# Substitutions in a minibinder against leucine--tRNA ligase

The target sequence, from the leucine--tRNA ligase of a Marinimicrobia bacterium: MPHLAQELWALSGNKSELTFTDWPNYDENQILSDKLKLAVQINGKRRSEIEVDLNMEENDIKQFAKTDSKIIRYLEEKEIVKEIYVKGRLVNIVVK

The starting binder, 89 residues long: SNIIEEAVRIAKIIYRRVKRENPNASYDEQMFILFDRLRAFFENFLGENGIDLSEDELGLLSQRIADLLMEGADDDSLESVLEKFVRSQ

Backbone model:
Amino acid sequence: MPHLAQELWALSGNKSELTFTDWPNYDENQILSDKLKLAVQINGKRRSEIEVDLNMEENDIKQFAKTDSKIIRYLEEKEIVKEIYVKGRLVNIVVK
Amino acid sequence: SNIIEEAVRIAKIIYRRVKRENPNASYDEQMFILFDRLRAFFENFLGENGIDLSEDELGLLSQRIADLLMEGADDDSLESVLEKFVRSQ
Repeated sequence: MPHLAQELWALSGNKSELTFTDWPNYDENQILSDKLKLAVQINGKRRSEIEVDLNMEENDIKQFAKTDSKIIRYLEEKEIVKEIYVKGRLVNIVVK
Repeated sequence: SNIIEEAVRIAKIIYRRVKRENPNASYDEQMFILFDRLRAFFENFLGENGIDLSEDELGLLSQRIADLLMEGADDDSLESVLEKFVRSQ
């Protein structure tokens, strides 16, 4: 795969036979959602998965994880000791 | 005790390996890798010695020890934290 220009073309999953003008605008709304799936862990155990936008900031990602419907019950009556975001992979929330 | 000292020795080995194997990882990534490996180690090691910590206790212990290791704390500090969790059994 060539470098930057082909990375843009490869984002659509299409290969060599396409012209630049045929590049993947057809599914732009689906592709441009540009979401990451992140595991959400409580005390190191995976309890949920969230989808976030690629441009979302770390603090917003952490807040989104803490409000996830599957996560809320693990936080009830607990104190959050640490929140760790591993970019592109997961949020781990340590509680006591 | 012997169990606490052994756990500290191994935790420090784990710490040094994480740093060596992940020299370009961010602080948060190094912290999580360390936390995750410590949690697996403590679960198995303490379990083999009859100490079964709850999931919450394992997570908290592992984060406390990871924080101390990343801060360069001495063995007495590491042992003190471990003793709190072992004694609570």

The site lies mostly on the target's strands. It offers hydrophobic side chains (Val81, Ile84, Val86, Leu90, Val94), polar Gln41 and Asn92, a loop bearing Asn43 and Gly44, and many positive charges (Lys45, Arg47, Lys78, Lys82, Arg89, Lys96). The binder meets it with helices 2 and 3.

Structures and binding outcomes here all come from computed predictions, not measurements. Each variant is built on and compared with the baseline, the best design so far.

## 1. D28Y+D56H+Q63W

With D28Y+D56H+Q63W, the binder is predicted to grip the target far worse. In the baseline, binder Asp28 sits near the like-charged target Glu58, Asp56 hydrogen-bonds to target Asn43 and pairs with Lys78, and Gln63 rests against target Lys82 and Val94. The variant cannot be placed reliably. Lost charge pairing or added bulk could be responsible, but the substitutions cannot be judged separately.

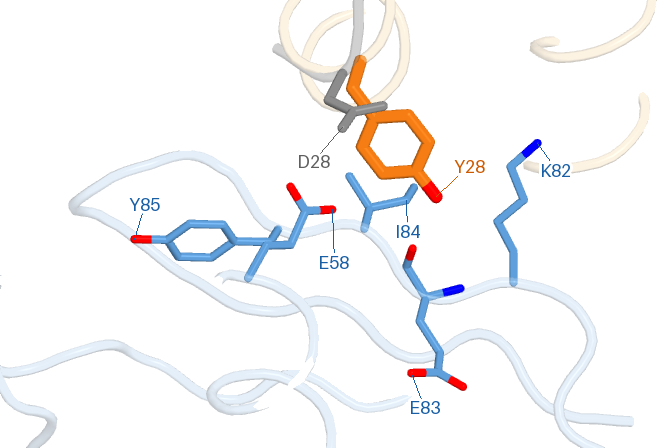
D28Y laid onto the earlier design's pose near target Glu58, Ile84 and Tyr85, with the old side chain gray, the new one orange and target residues blue. In every panel, a dashed line is a polar contact in that particular model; the text goes by what most predictions agree on, which may be fewer bonds.

## 2. L60I

In silico, L60I should lower affinity for the target. Binder Leu60, on helix 3, lies against target Val81 and Lys96. Isoleucine keeps both neighbors and also reaches Val95, so the contacts do not explain the loss. Touching more residues need not mean a better fit.

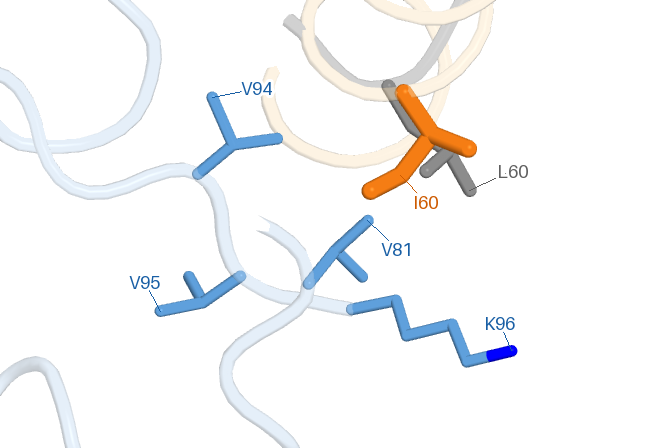
L60I beside target Val81, Val94, Val95 and Lys96.

## 3. F35H

The predicted affinity of the F35H variant comes out far behind the baseline. Binder Phe35, on helix 2, covers target Asn43, Gly44 and Val94, and with histidine no dependable binding arrangement emerges. A smaller, more polar ring probably makes a poor cover for the valine and the flat surface at the glycine.

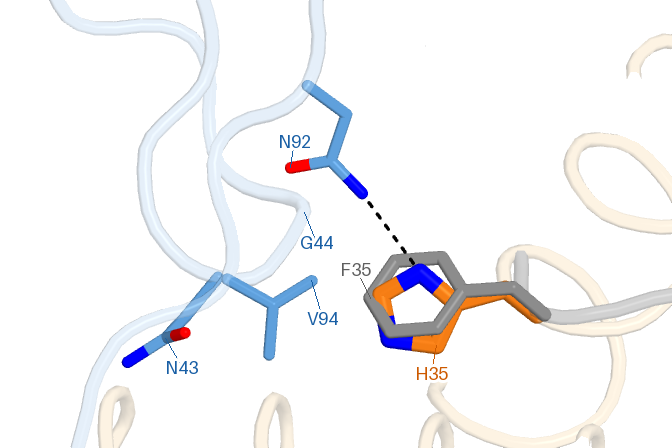
F35H with target Asn43, Gly44, Asn92 and Val94.

## 4. E29L

The E29L variant's predicted affinity sinks below the baseline. Binder Glu29, on helix 2, leans on target Val86 and forms a salt bridge with Arg89, whereas leucine only grazes them. Farther along the helix, binder Arg39 loses its contact with target Gly44, including a backbone hydrogen bond. The cost may therefore extend beyond the missing charge to how the helix sits.

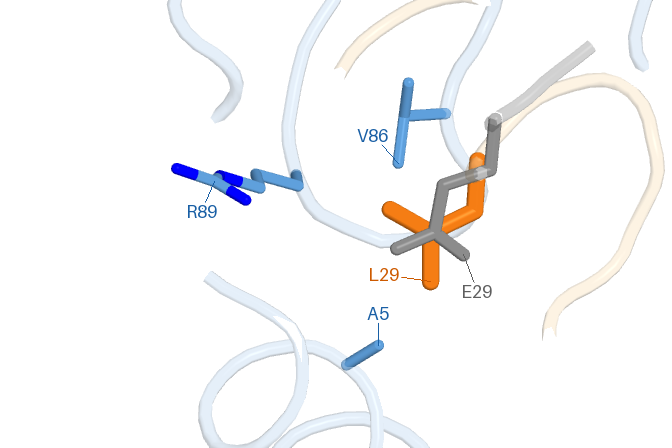
E29L near target Val86 and Arg89.

## 5. R39Y+L60D+R64I

The R39Y+L60D+R64I variant is expected to bind far more weakly than the baseline, and its position on the target is uncertain. It removes like-charge encounters between binder Arg39 and target Lys45, and between binder Arg64 and target Lys96. However, it also gives up the arginine that hydrogen-bonds to target Gly44 and puts a charge where Leu60 met target Val81. These costs may outweigh any relief.

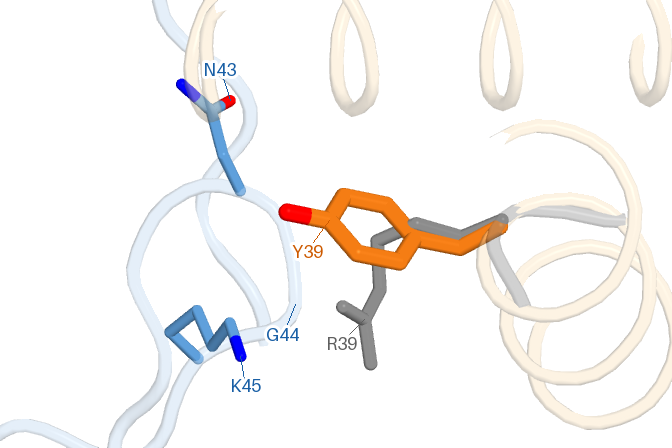
R39Y laid onto the earlier design's pose beside target Asn43, Gly44 and Lys45.

## 6. L78M

For L78M, the prediction is essentially no effect on binding. Binder position 78 is on helix 4, and neither leucine nor methionine holds a lasting contact with the target. That fits a conservative hydrophobic exchange away from the interface. The baseline keeps leucine.

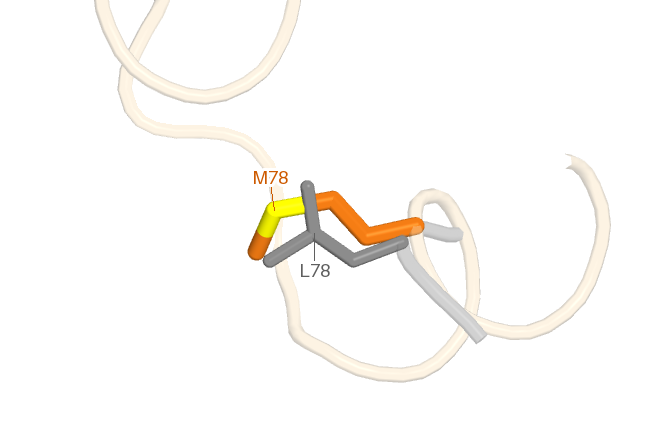
L78M, with no target residue close enough to draw.

## 7. F32Y+F35Y+L60Y

With F32Y+F35Y+L60Y, the modelled binder grips the target worse. Binder Phe32, on helix 2, nestles among target Gln41, Val86, Leu90 and Asn92; tyrosine adds a hydrogen bond to Gln41 but loses Asn92. Binder Tyr35 hydrogen-bonds to the backbone of target Asn43 and Gly44 but leaves Val94. Tyr60 keeps leucine's partners, while binder Glu29 slips off target Val86.

The new hydrogen bonds may not repay the lost packing, though this variant cannot show which tyrosine is costly. The starting design remains the baseline.

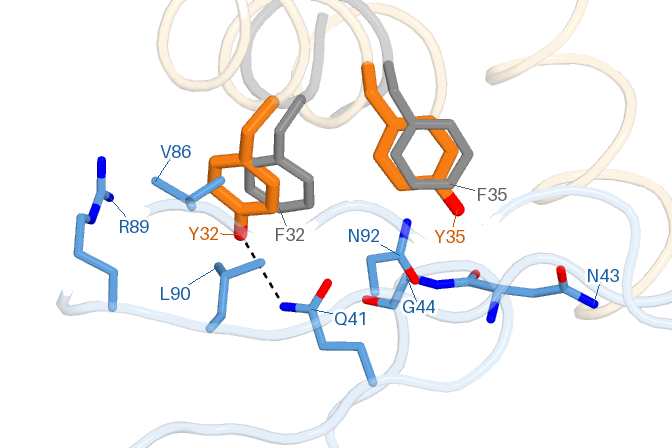
F32Y and F35Y among target Gln41, Asn43, Gly44, Val86, Leu90 and Asn92.

## 8. Q63V

In silico, Q63V should reduce affinity. Binder Gln63, on helix 3, lies against target Lys82 and Val94, and the valine variant yields no trustworthy placement. Valine is shorter, nonpolar and less at home in a helix, so it may suit this partly polar surface less well.

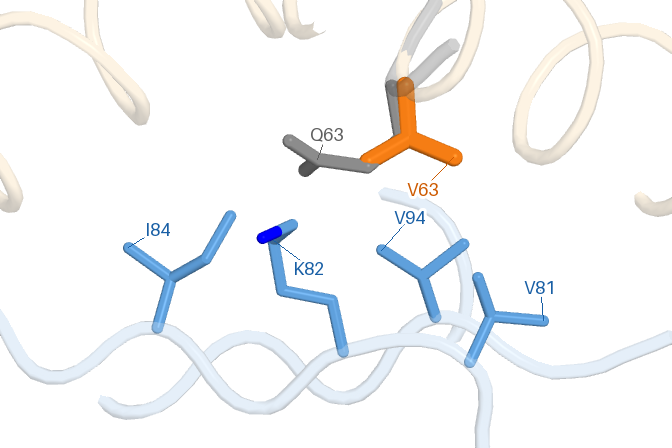
Q63V near target Val81, Lys82, Ile84 and Val94.

## 9. M31F

Set against the baseline, the computed affinity of M31F comes out behind. Binder Met31, on helix 2, only brushes target Lys82 and Ile84. With phenylalanine, the docking becomes uncertain. A rigid ring may fit poorly where a flexible chain could adapt, but there are no reliable new contacts to confirm this.

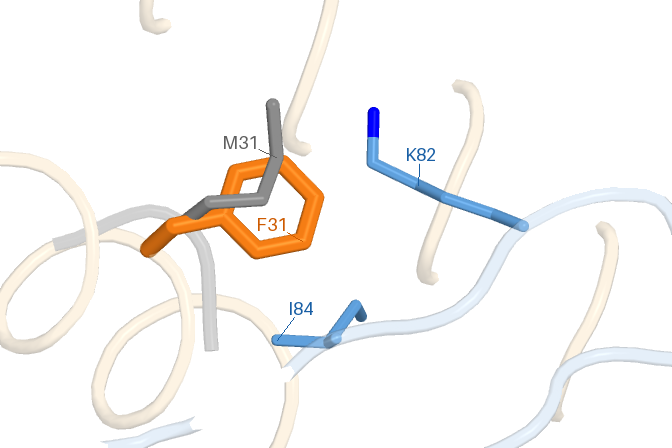
M31F beside target Lys82 and Ile84.

## 10. F32Y

The F32Y variant's predicted affinity rises far above the baseline. Binder Tyr32 keeps phenylalanine's packing against target Gln41, Val86, Leu90 and Asn92 and adds a hydrogen bond to Gln41. The gain comes even though binder Glu29 loses its salt bridge with target Arg89.

The hydroxyl probably helps because it finds a polar partner while the ring keeps its hydrophobic seat. This also suggests that variant 7 suffered from F35Y, L60Y or the combination. F32Y is carried forward as the new baseline.

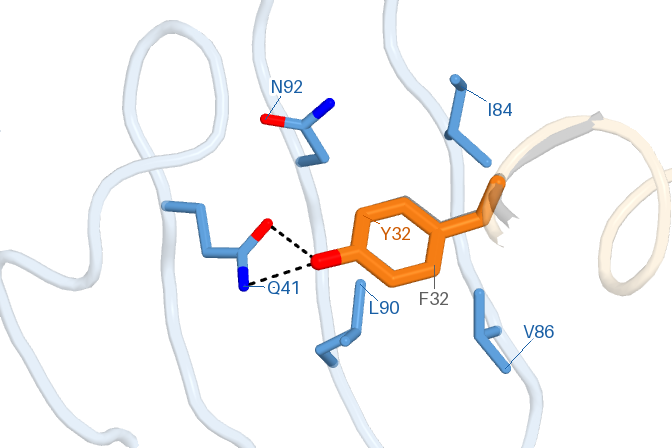
F32Y among target Gln41, Ile84, Val86, Leu90 and Asn92.

## 11. Y32F+D56H+Q63E

The Y32F+D56H+Q63E variant is predicted to bind far more weakly than the baseline, with no reliable placement. Reverting binder position 32 removes the hydroxyl that bonds to target Gln41. D56H again takes away the carboxylate serving target Asn43 and Lys78, while Q63E puts a charge near both target Lys82 and Val94. The reversion is a likely cost, so the other substitutions cannot be assessed individually.

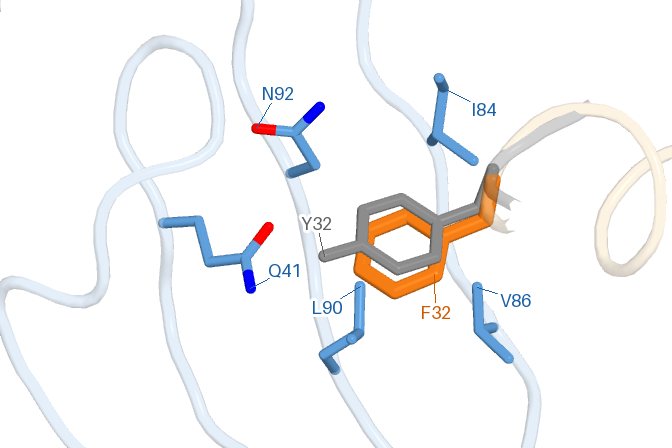
Y32F laid onto the earlier design's pose near target Gln41, Val86, Leu90 and Asn92.

## 12. Q63V

On the baseline containing Tyr32, Q63V is predicted to be unfavorable for binding. This time the complex can be read: binder Val63 still touches target Lys82 and Val94, and binder Asp67 gains packing against Lys82. These contacts do not explain the decline, but glutamine is now preferred over valine in two backgrounds.

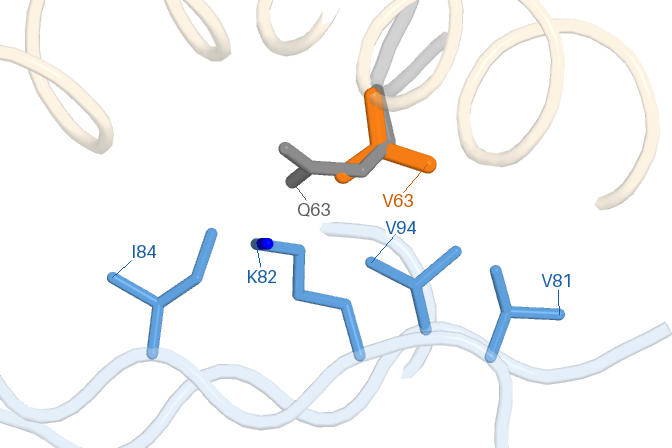
Q63V with target Val81, Lys82, Ile84 and Val94.

## 13. L60K

With L60K, the binder is expected to grip the target far worse. Binder Leu60 offers a nonpolar surface to target Val81 and Lys96, and the lysine variant finds no convincing placement. A positive charge here would plausibly repel Lys96 and be costly to bury against the valine.

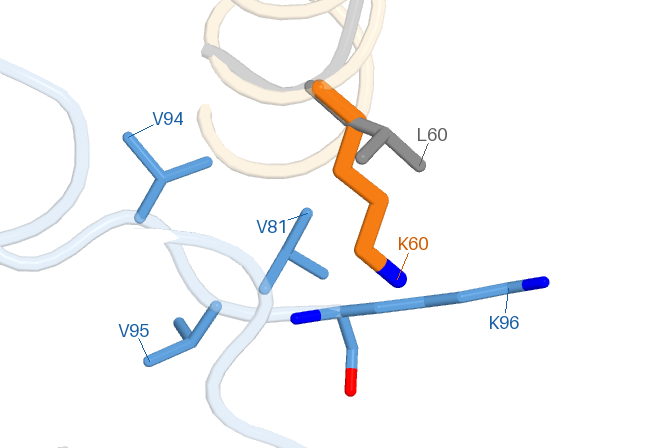
L60K laid onto the earlier design's pose beside target Val81, Val94, Val95 and Lys96.

## 14. D56E+L60V+D67A

In silico, D56E+L60V+D67A should lower affinity sharply, and the modelled arrangement is unreliable. All three positions are on binder helix 3. Glutamate keeps the charge of Asp56 but may overreach target Asn43 and Lys78. Valine offers less surface to target Val81 and Lys96, and alanine cannot keep Asp67's salt bridge with target Lys82. Their separate shares of the loss are unknown.

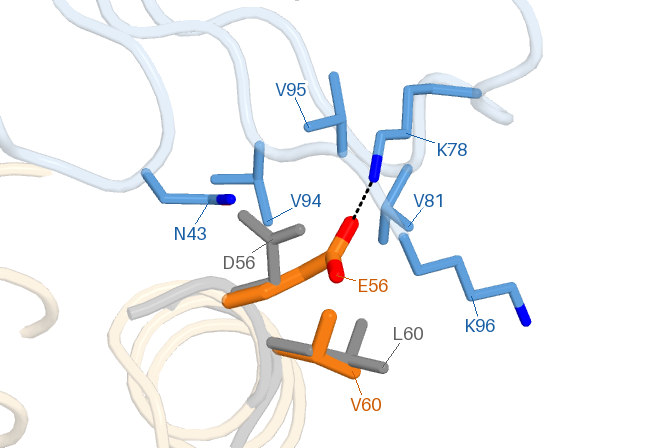
L60V and D56E near target Asn43, Lys78, Val81, Val94 and Lys96.

## 15. I13R

The predicted affinity of the I13R variant comes out ahead of the baseline. Binder position 13 is on helix 1, and neither isoleucine nor arginine makes a persistent contact with the target. The interface therefore does not explain the gain, although an indirect effect on the binder's fold is possible. I13R joins F32Y in the baseline.

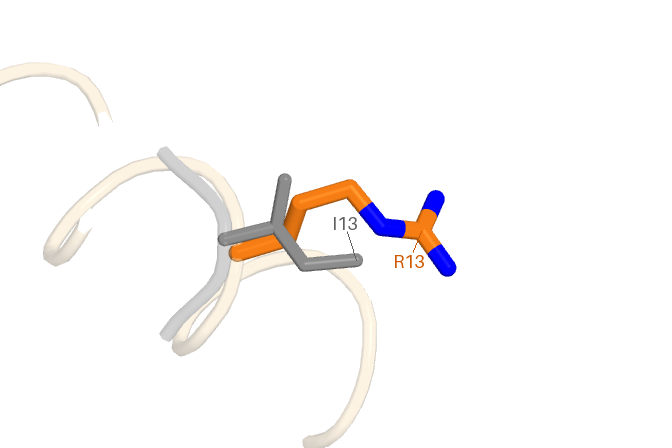
I13R, with no target residue near enough to be shown.

## 16. R37N

The R37N variant's predicted affinity stays about level with the baseline. Binder position 37 belongs to helix 2, yet neither arginine nor asparagine engages the target consistently. A position can lie on a binding helix without contributing to the interface. Arginine is retained.

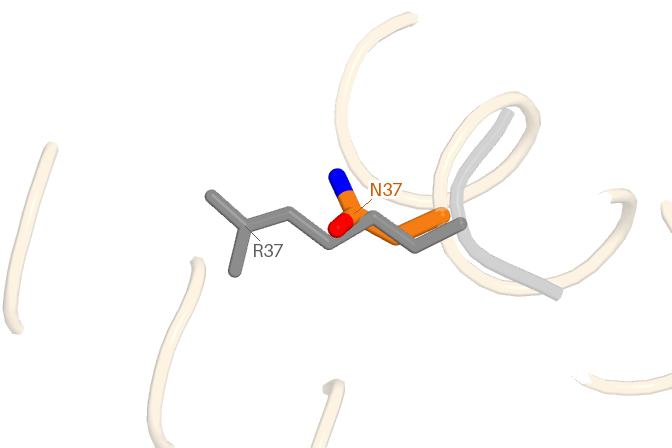
R37N, with no target residue within drawing distance.

## 17. D28G

The D28G variant is expected to bind far more weakly than the baseline. Replacing binder Asp28 removes its like-charge encounter with target Glu58, and glycine makes only a glancing contact with target Ile84. Those changes do not account for so large a loss. Aspartate may help organize helix 2, which flexible glycine could loosen.

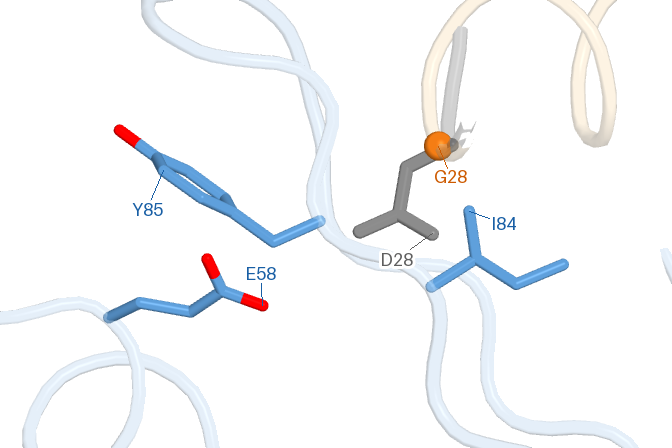
D28G near target Glu58, Ile84 and Tyr85.

## 18. N44E+L60V+R64Y

For N44E+L60V+R64Y, the predicted effect on binding is favorable. Binder Arg64, on helix 3, stood near the like-charged target Lys96; tyrosine instead hydrogen-bonds to that lysine and lies against target Val81. Binder Val60 keeps Lys96 but gives up Val81, and binder Met31 now settles against target Ile84. Binder position 44, on helix 2, has no lasting target contact before or after.

The smaller valine may leave room for tyrosine to take over Val81 while replacing a repulsion with a hydrogen bond. No variant isolates these substitutions, so the credit belongs to the set, and all three are kept.

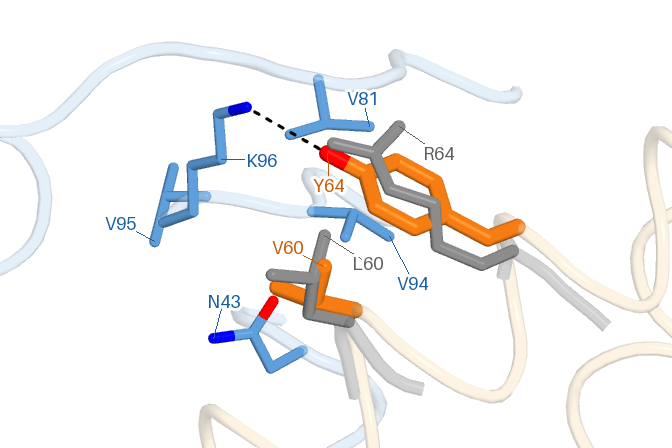
L60V and R64Y beside target Asn43, Val81, Val94, Val95 and Lys96.

## What the target wants from a binder

The best design overall is variant 18, which carries I13R+F32Y+N44E+L60V+R64Y. Its interface is modelled with confidence, and it is predicted to bind far better than the starting design.

Its sequence: SNIIEEAVRIAKRIYRRVKRENPNASYDEQMYILFDRLRAFFEEFLGENGIDLSEDELGVLSQYIADLLMEGADDDSLESVLEKFVRSQ

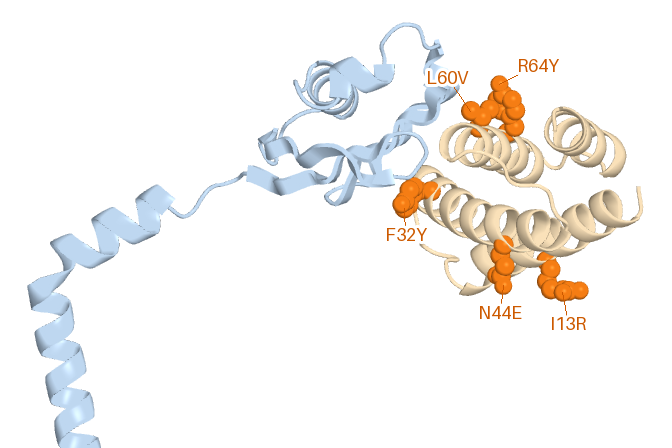
The final complex, with the target pale blue, the binder pale orange and the side chains that differ from the start as orange spheres.

On binder helix 2, the predictions favor aromatic rings matched to their surroundings. Position 32 wants tyrosine, which covers target Val86 and Leu90 while bonding to Gln41. Position 35 does best with phenylalanine over target Asn43, Gly44 and Val94. Nearby, binder Met31 meets target Ile84, and binder Arg39 bonds to the Gly44 backbone.

On helix 3, they favor an uncharged, nonpolar residue at binder position 60: leucine in the original setting, or valine alongside Tyr64 and Glu44. Glutamine is preferred to valine at position 63.

The final model also meets the target's positive charges with acidic binder residues: Glu29 with Arg89 (a salt bridge present again), Glu55 with Arg47, Asp56 with Lys78 and Asp67 with Lys82. These are reasonable to keep, although only Glu29 is tested alone. Arg13 is favored for reasons the contacts leave open.

The predictions argue against glycine at binder position 28, leucine at 29, phenylalanine at 31, histidine at 35, and isoleucine or lysine at 60. They favor adding polar bonds while keeping the hydrophobic surface covered, and they give no assurance that removing a like charge or gaining a contact will help.